# Mutations in a minibinder against an ECF sigma-70 factor

The target is an RNA polymerase sigma-70 factor (ECF subfamily) from Actinomycetes, possibly one domain of it: MTRSRGDDEVRRFTELMVEVGPALLAYFERRVGHDGADLLAETMATAWKRRRSLPAEPEPARMWLFGVARNMLRNAHRTGIRRQHLADSLRARAEHTTASDPSEAIEMRDLIGRLDPDLAEVVTLVHWEGLSLTEIGRLLGIPASTARGRYQRARQTLRAQLESPARTAAARSRPTPRPNVSIPIAEEP

The starting design is a 65-residue minibinder: MSFRRLTERLRADFRGLFSYFSNDDDDDDDDMSDDDDEKLRRFLAFFVFAFRILRRVDRRERRRR

This is the structural model for those sequences.
Amino acid sequence: MTRSRGDDEVRRFTELMVEVGPALLAYFERRVGHDGADLLAETMATAWKRRRSLPAEPEPARMWLFGVARNMLRNAHRTGIRRQHLADSLRARAEHTTASDPSEAIEMRDLIGRLDPDLAEVVTLVHWEGLSLTEIGRLLGIPASTARGRYQRARQTLRAQLESPARTAAARSRPTPRPNVSIPIAEEP
Amino acid sequence: MSFRRLTERLRADFRGLFSYFSNDDDDDDDDMSDDDDEKLRRFLAFFVFAFRILRRVDRRERRRR
């Protein structure tokens, strides 16, 4: 209140960290497990050092932070121990599926974990983080139309395997031996 | 402790932390020492657990109403 303009910068940065921090922690924990806290701390320190690049408006600022976080995650995978926590994250999110059957939820988690990484990234960002396809395009540095195409291909693949209604008609539909997780279809452009 | 009060406490703590590491008047971010970088990261790691608590409190308060 009685602070200088530098205090306004710190206040704005602090409010953003508190507002977005829980979502960023969940983002990391879903992908690397309990070690996500260290990545979040690195993300916040990096964001502070680069705060001159922070957009003024709240929504672009939020997405800028997710961009820093994604960079940290990718760097950790390249420079350190690779941790493939997607399957573990899928168990934690089973209740978010549209499937009413636990075995379908298990199949969906496994199927997502076996998607092309670019498709899995988009579909998880939509359903776990709740990002729009426009936001995902900005985050990944791809056109929104490309993000949309990836999302649609991932959904089409998952839906086709979950909707094997041809199983009853043909009885020759191959069963999916792997666990599946149904993805809620929150938005269609 | 309510979600709003916990959030206000966390804001105050982060504000003090970042003010400490911004001792230069609107200067750039290039000259932090390695020691200062490590201190910042260690302090931030302690505050990250507060986000887990904040998330749990938020879920409980949404259920109250």
């Amino acid at each position: 209140m009685t602070r200088s303009r530098g205090d306004d910068e710190v206040r704005r940065f602090t409010e953003l960290m508190v507002e977005v921090g829980p979502a960023l922690l969940a983002y990391f924990e879903r992908r690397v497990g309990h070690d996500g806290a260290d990545l979040l701390a690195e993300t916040m320190a990096t964001a502070w050092k680069r705060r001159r690049s922070l957009p003024a408006e709240p929504e672009p600022a939020r997405m800028w932070l997710f961009g820093v976080a994604r960079n940290m995650l990718r760097n950790a995978h390249r420079t350190g121990i690779r941790r493939q926590h997607l399957a573990d994250s899928l168990r934690a999110r089973a209740e978010h599926t549209t499937a009413s059957d636990p075995s379908e939820a298990i199949e969906m988690r496994d199927l997502i974990g076996r998607l092309d990484p670019d498709l899995a990234e988009v579909v998880t960002l939509v359903h776990w983080e709740g990002l729009s396809l426009t936001e995902i395009g900005r985050l990944l540095g791809i056109p929104a139309s490309t993000a949309r195409g990836r999302y649609q291909r991932a959904r089409q693949t998952l839906r086709a395997q979950l909707e094997s209604p041809a199983r009853t008609a043909a009885a020759r539909s191959r069963p999916t031996p792997r666990p599946n997780v149904s993805i809620p279809i929150a938005e269609e452009p | 402790m309510s979600f709003r009060r916990l959030t206000e406490r966390l804001r105050a703590d982060f504000r003090g932390l970042f003010s400490y590491f911004s001792n230069d008047d609107d200067d750039d971010d290039d000259d932090m020492s390695d020691d200062d970088d490590e201190k910042l990261r260690r302090f931030l790691a302690f505050f990250v657990f507060a986000f887990r608590i904040l998330r749990r409190v938020d879920r409980r308060e949404r259920r109250r109403r």

The site lies on the target's helices. Its nonpolar surface includes F13, M17, V18, L25, L40, M44 and W48, interspersed with small residues such as G21, P22, A37, A41 and A45. Charged target residues, among them E15, E29, R30, E42, K49 and R52, offer partners for salt bridges. The binder has two helices joined by an acidic loop, and it starts without a reliably predicted position on the target.

All structures and binding effects described here are computed, and none is measured. Each variant is made from, and compared with, the best design so far, called the reference.

## F51W

Binder F51, in helix 2, becomes the larger aromatic tryptophan. Its original contacts are unknown because the starting design cannot be placed reliably. Predicted binding with F51W holds about level, and the reference is unchanged.

W51 rests against target V18, G21 and P22. Glycine leaves room for a ring to lie against a helix, which may be why tryptophan fits, but these contacts bring no clear advantage.

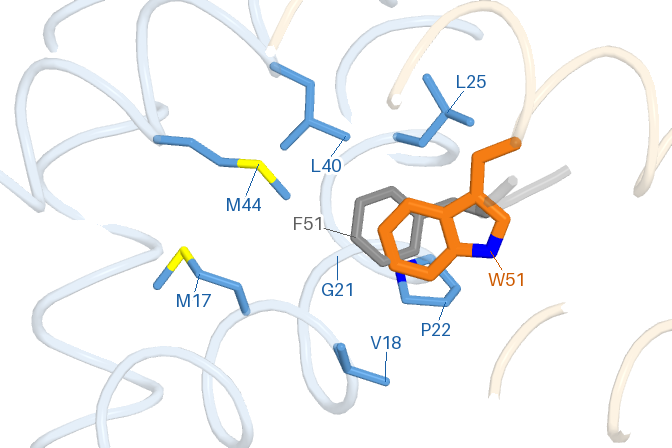
F51W near target V18, G21 and P22, with the old side chain in gray, the new one in orange and target residues in blue. These views use one predicted model apiece and draw its polar contacts as dashes; only those that persist from model to model count as bonds in the text.

## R52V in the starting design

Binder R52, also in helix 2 and without assignable contacts, becomes a short, branched valine. In the prediction, R52V seems to hurt binding, so it is dropped.

The variant has no dependable placement either, leaving no contacts to explain the result. Loss of charge and valine's modest helix propensity are both possible causes.

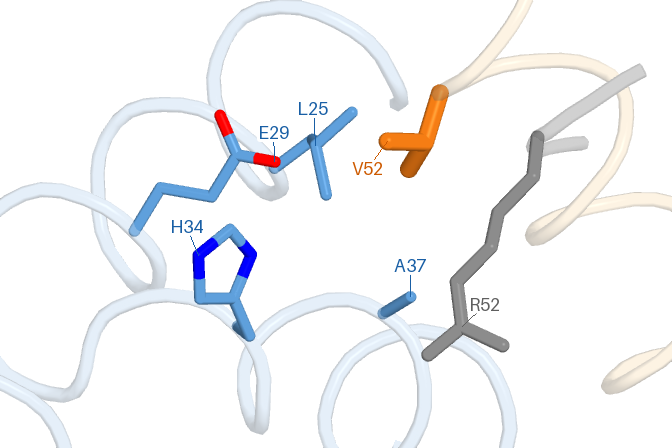
R52V with target L25, E29, H34 and A37.

## F14L

Binder F14, in helix 1, likewise has no assignable contacts, and leucine replaces its ring with a smaller aliphatic group. Relative to the reference, the predicted affinity is raised. F14L is carried forward.

The binder now has a defined position, with L14 just grazing target T14, M17 and V18. Such light contact suggests that the benefit comes from removing an awkward ring, which may let the neighbouring residues settle onto the target.

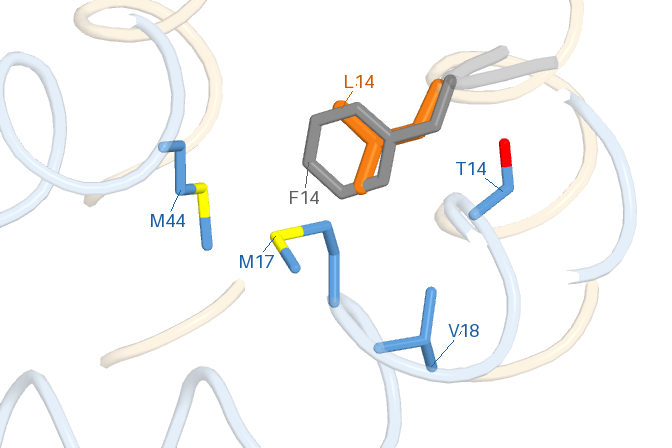
F14L with target T14, M17, V18 and M44.

## D37E

Binder D37, in helix 2, forms a salt bridge with target K49. Glutamate keeps the charge and adds a methylene. The computed change in binding is an increase, and D37E joins F14L in the reference.

E37 retains the bridge and adds a hydrogen bond to target T46. Binder D34 also gains a bridge to target K49, while binder V48 loses its packing against target L25. The longer reach probably lets E37 serve both polar partners, and glutamate's greater preference for helices may help too.

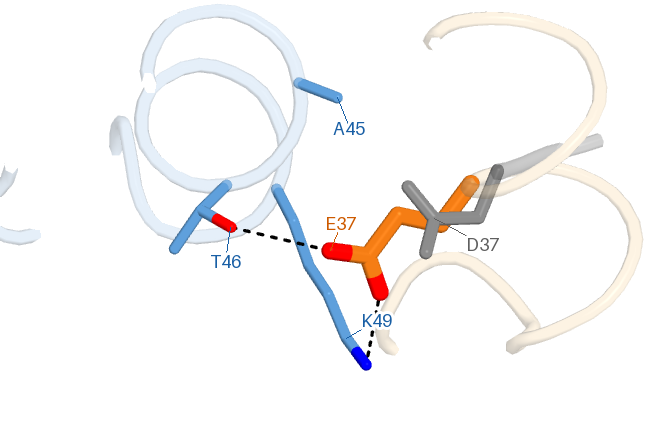
D37E with target A45, T46 and K49.

## R41N

Binder R41, in helix 2, lies against target A41 and E42 and is replaced by a shorter, neutral asparagine. The variant is predicted to bind less strongly than the reference and is set aside.

N41 touches the same residues. Binder F21 gains a backbone hydrogen bond to target W48, and binder L54 meets target P22, so the contacts do not explain the decline. Arginine may offer better helix stability or a general attraction to the acidic target E42.

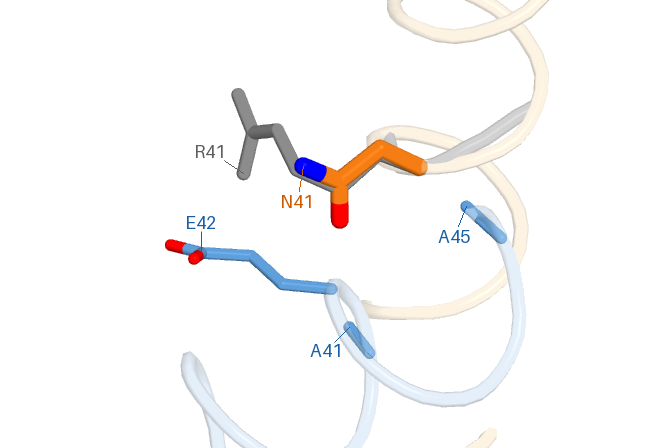
R41N with target A41, E42 and A45.

## D29E

Binder D29, in the loop, only brushes target R52. Lengthening it to glutamate renders the binder neither more nor less potent in the prediction, and the reference keeps D29.

E29 makes no lasting contact with the target, although binder R55 gains packing against target P22. This loop position seems too peripheral for the length of its acid to matter much.

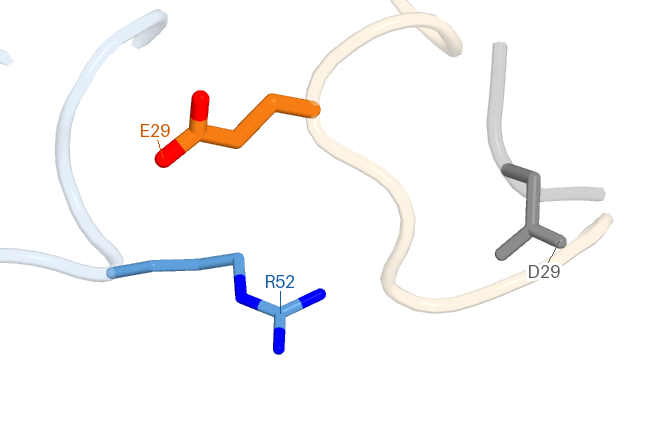
D29E near target R52, with the old binder laid onto the new pose.

## R52L

In the current reference, binder R52 forms a salt bridge with target E29. Leucine puts a nonpolar side chain there. Modelled binding with R52L worsens, and the mutation is not kept.

L52 leans on target L25 instead, and binder E37 loses its hydrogen bond to target T46. The new packing apparently does not repay the lost charge pair. Leucine favors helices, so poor helix propensity is an unlikely cause.

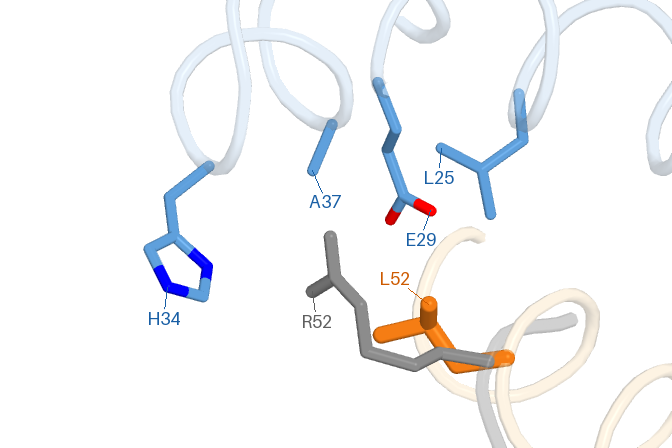
R52L with target L25, E29, H34 and A37.

## F18S

Binder F18, in helix 1, sits against target F13, M17 and W48 and becomes a small, polar serine. F18S seems to hurt predicted binding severely, so F18 stays.

The variant can no longer be placed with confidence. The ring probably anchors helix 1 in this aromatic and methionine patch, which serine has neither the size nor the chemistry to cover.

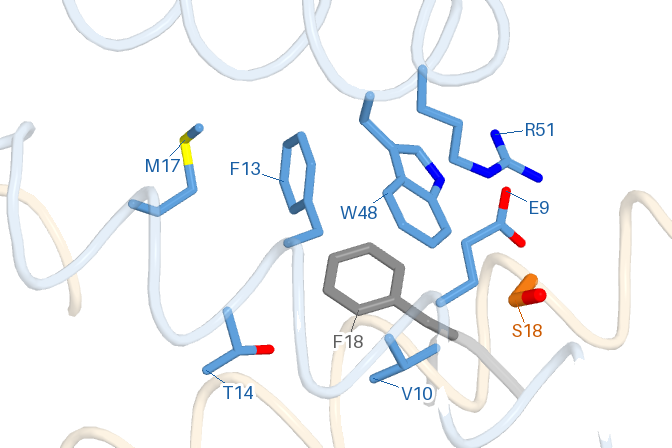
F18S with target residues including F13, M17 and W48.

## F21G

Consider F21G, which removes a helix 1 side chain that makes only glancing contact with target W48. Relative to the reference, the binder's expected affinity is greatly lowered, and the mutation is discarded.

No reliable binding position emerges. The slight original contact does not account for so large an effect. Binder F21 may support the binder's own fold, or the flexible glycine may loosen this part of helix 1.

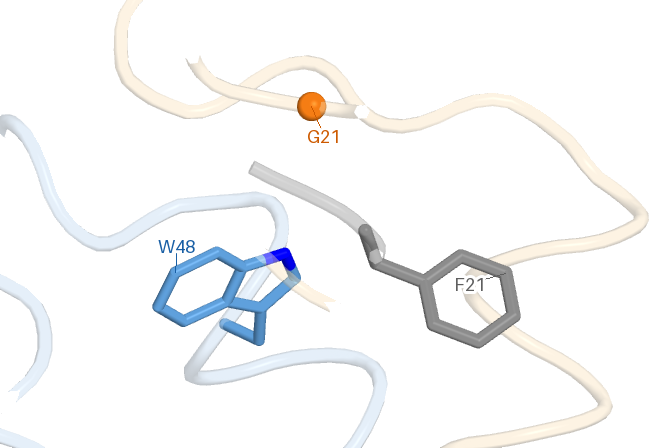
F21G near target W48, with the variant laid onto the earlier design's pose.

## R52V in the F14L, D37E design

Valine now replaces binder R52 in a background where the arginine pairs with target E29. The computed change in binding is a large decrease, and the reference stands.

V52 contacts target L25. Farther away, binder M32 and D34 lose their contacts with target K49, and binder E37 loses its hydrogen bond to target T46. Removing the bridge may shift how the whole of helix 2 sits, and valine's branching near the backbone could explain why it fares worse than leucine.

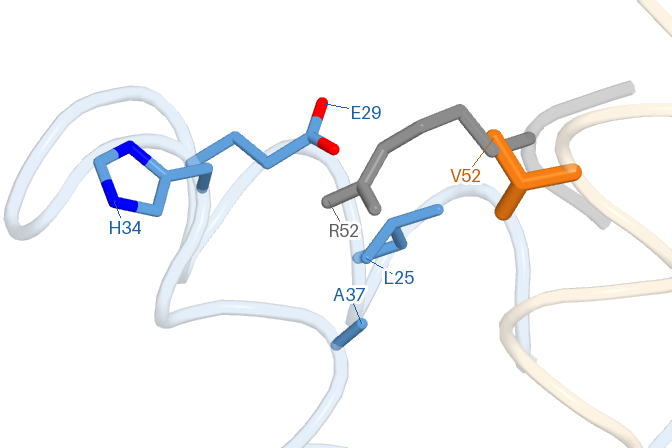
R52V with target L25, E29, H34 and A37.

## F51Q

Binder F51 covers target M17, V18, G21, P22 and M44 in the reference. Glutamine substitutes a flexible polar amide for the ring. This variant is predicted to bind far less strongly and is not retained.

Its position on the target becomes uncertain. Together with the tolerance of tryptophan in the starting design, this suggests that the patch needs a broad nonpolar face.

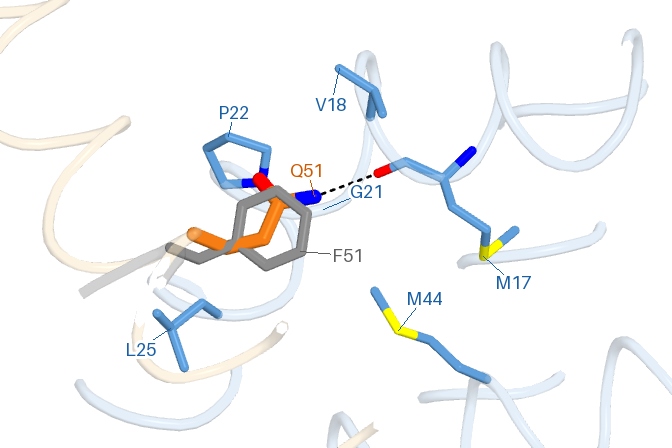
F51Q with target M17, V18, G21, P22, L25 and M44.

## D26E

Binder D26, in the loop, has marginal contact with target R52. D26E leaves the binder's modelled potency about the same, so the reference does not change.

E26 reaches target R5, packing against it and forming a salt bridge, while binder E37 loses its hydrogen bond to target T46. The gain and loss may cancel, or a bridge from a flexible loop may simply be worth little.

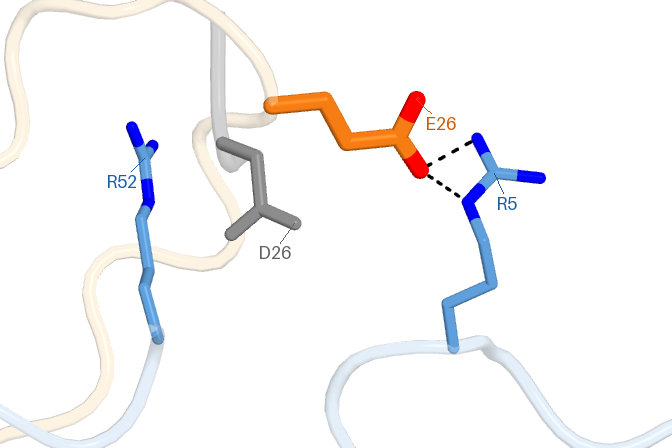
D26E with target R5 and R52.

## R52D

Aspartate reverses the charge of binder R52, the partner of target E29. Predicted binding with R52D worsens, and arginine is kept.

D52 puts a negative charge close to target E29, and binder M32 loses its packing against target K49. Repulsion in place of attraction is the likely cause, and the missing positive charge is common to every substitution tried here.

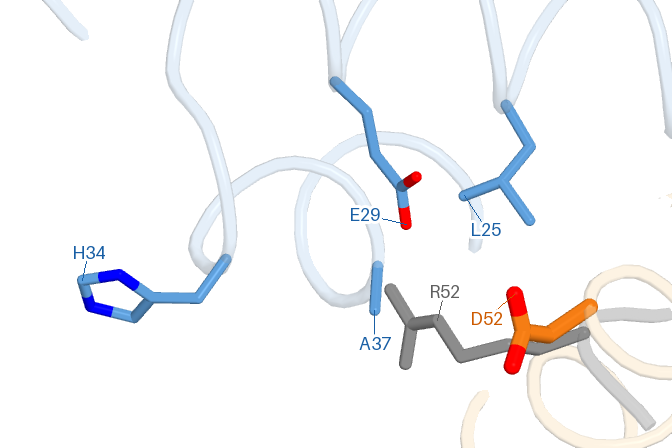
R52D with target L25, E29, H34 and A37.

## L40F

Binder L40, in helix 2, nestles against target A45 and W48 and becomes a bulkier phenylalanine. By the prediction, L40F seems to hurt binding badly, and it is dropped.

The variant has no trustworthy placement. The space beside target W48 probably fits leucine closely, so a rigid ring could hold the helices apart despite being nonpolar.

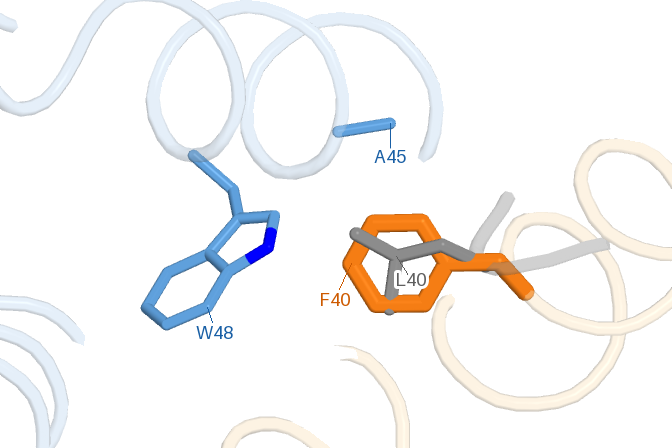
L40F with target A45 and W48.

## R41P

Consider proline in place of binder R41, which rests on target A41 and E42. Relative to the reference, predicted affinity is sharply lowered, and R41 remains.

P41 touches target A45. Binder V48 and L54 gain contacts with target L25 and P22, respectively, but binder M32 leaves target W48, D34 loses its bridge to target K49, and E37 loses its bond to target T46. Proline lacks the backbone NH that a helix needs, so it plausibly distorts helix 2, besides removing the charge as asparagine does.

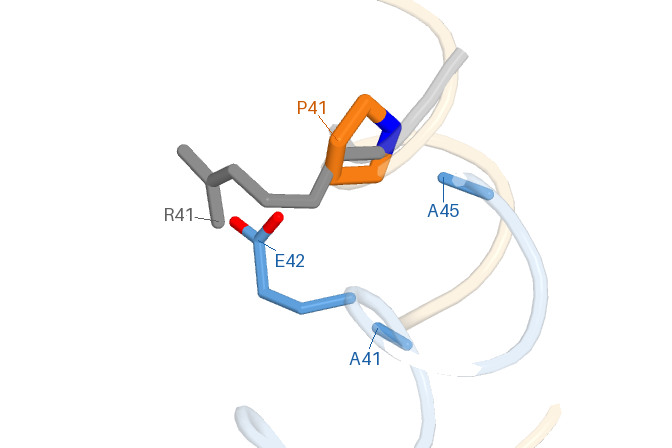
R41P with target A41, E42 and A45.

## V48G

Binder V48, in helix 2, contacts target A37, L40 and A41. Glycine removes its side chain. The computed change in binding is an increase, and V48G enters the reference.

G48 only skims target L25 and A37, so added contact at this position does not explain the gain. Valine may act as a spacer whose removal lets helix 2 sit better, outweighing glycine's usual cost in a helix.

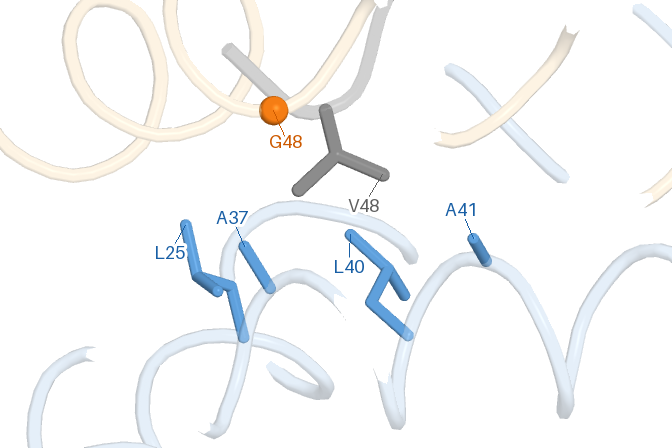
V48G with target L25, A37, L40 and A41.

## F14L, D37E and V48G together

The best design overall carries these three mutations: MSFRRLTERLRADLRGLFSYFSNDDDDDDDDMSDDDEEKLRRFLAFFGFAFRILRRVDRRERRRR

It is predicted to bind far better than the starting design, and its interface is modelled with confidence.

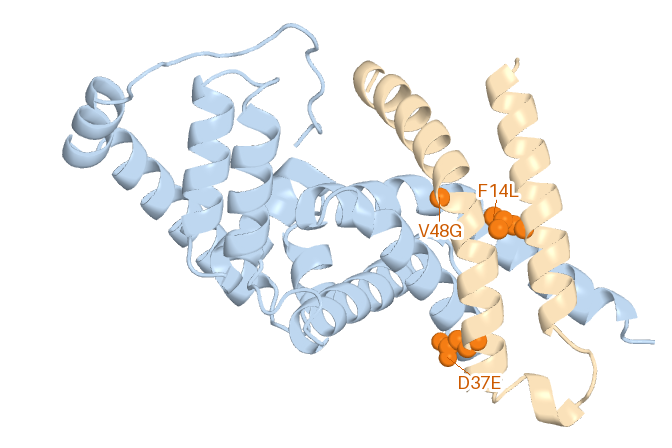
The whole final complex, with the target in pale blue, the binder in pale orange and the changes F14L, D37E and V48G as orange spheres.

## What this target wants from a binder

The predictions favor a nonpolar core with aromatic anchors: binder F18 against target F13, M17 and W48, and binder F51 over target M17, G21, P22 and M44. Binder L40 suits the space by target A45 and W48, and F21 is worth keeping despite its light contact. Less bulk is favored at binder positions 14 and 48, where leucine and glycine improve on the originals.

Around the core, the predictions favor complementary charges with enough reach: binder R52 for target E29, and binder E37, supported by D34, for target K49. In the final model, binder L10 and L44 add packing, and binder R11, D30 and R55 pair with target E15, R52 and E29, respectively, although none of these is tested by mutation.

The changes to avoid in the binder, according to the predictions, are polar replacements at 18 or 51, glycine at 21, phenylalanine at 40, asparagine or proline at 41, and loss of the positive charge at 52. Lengthening the loop acids at 26 or 29 makes little predicted difference.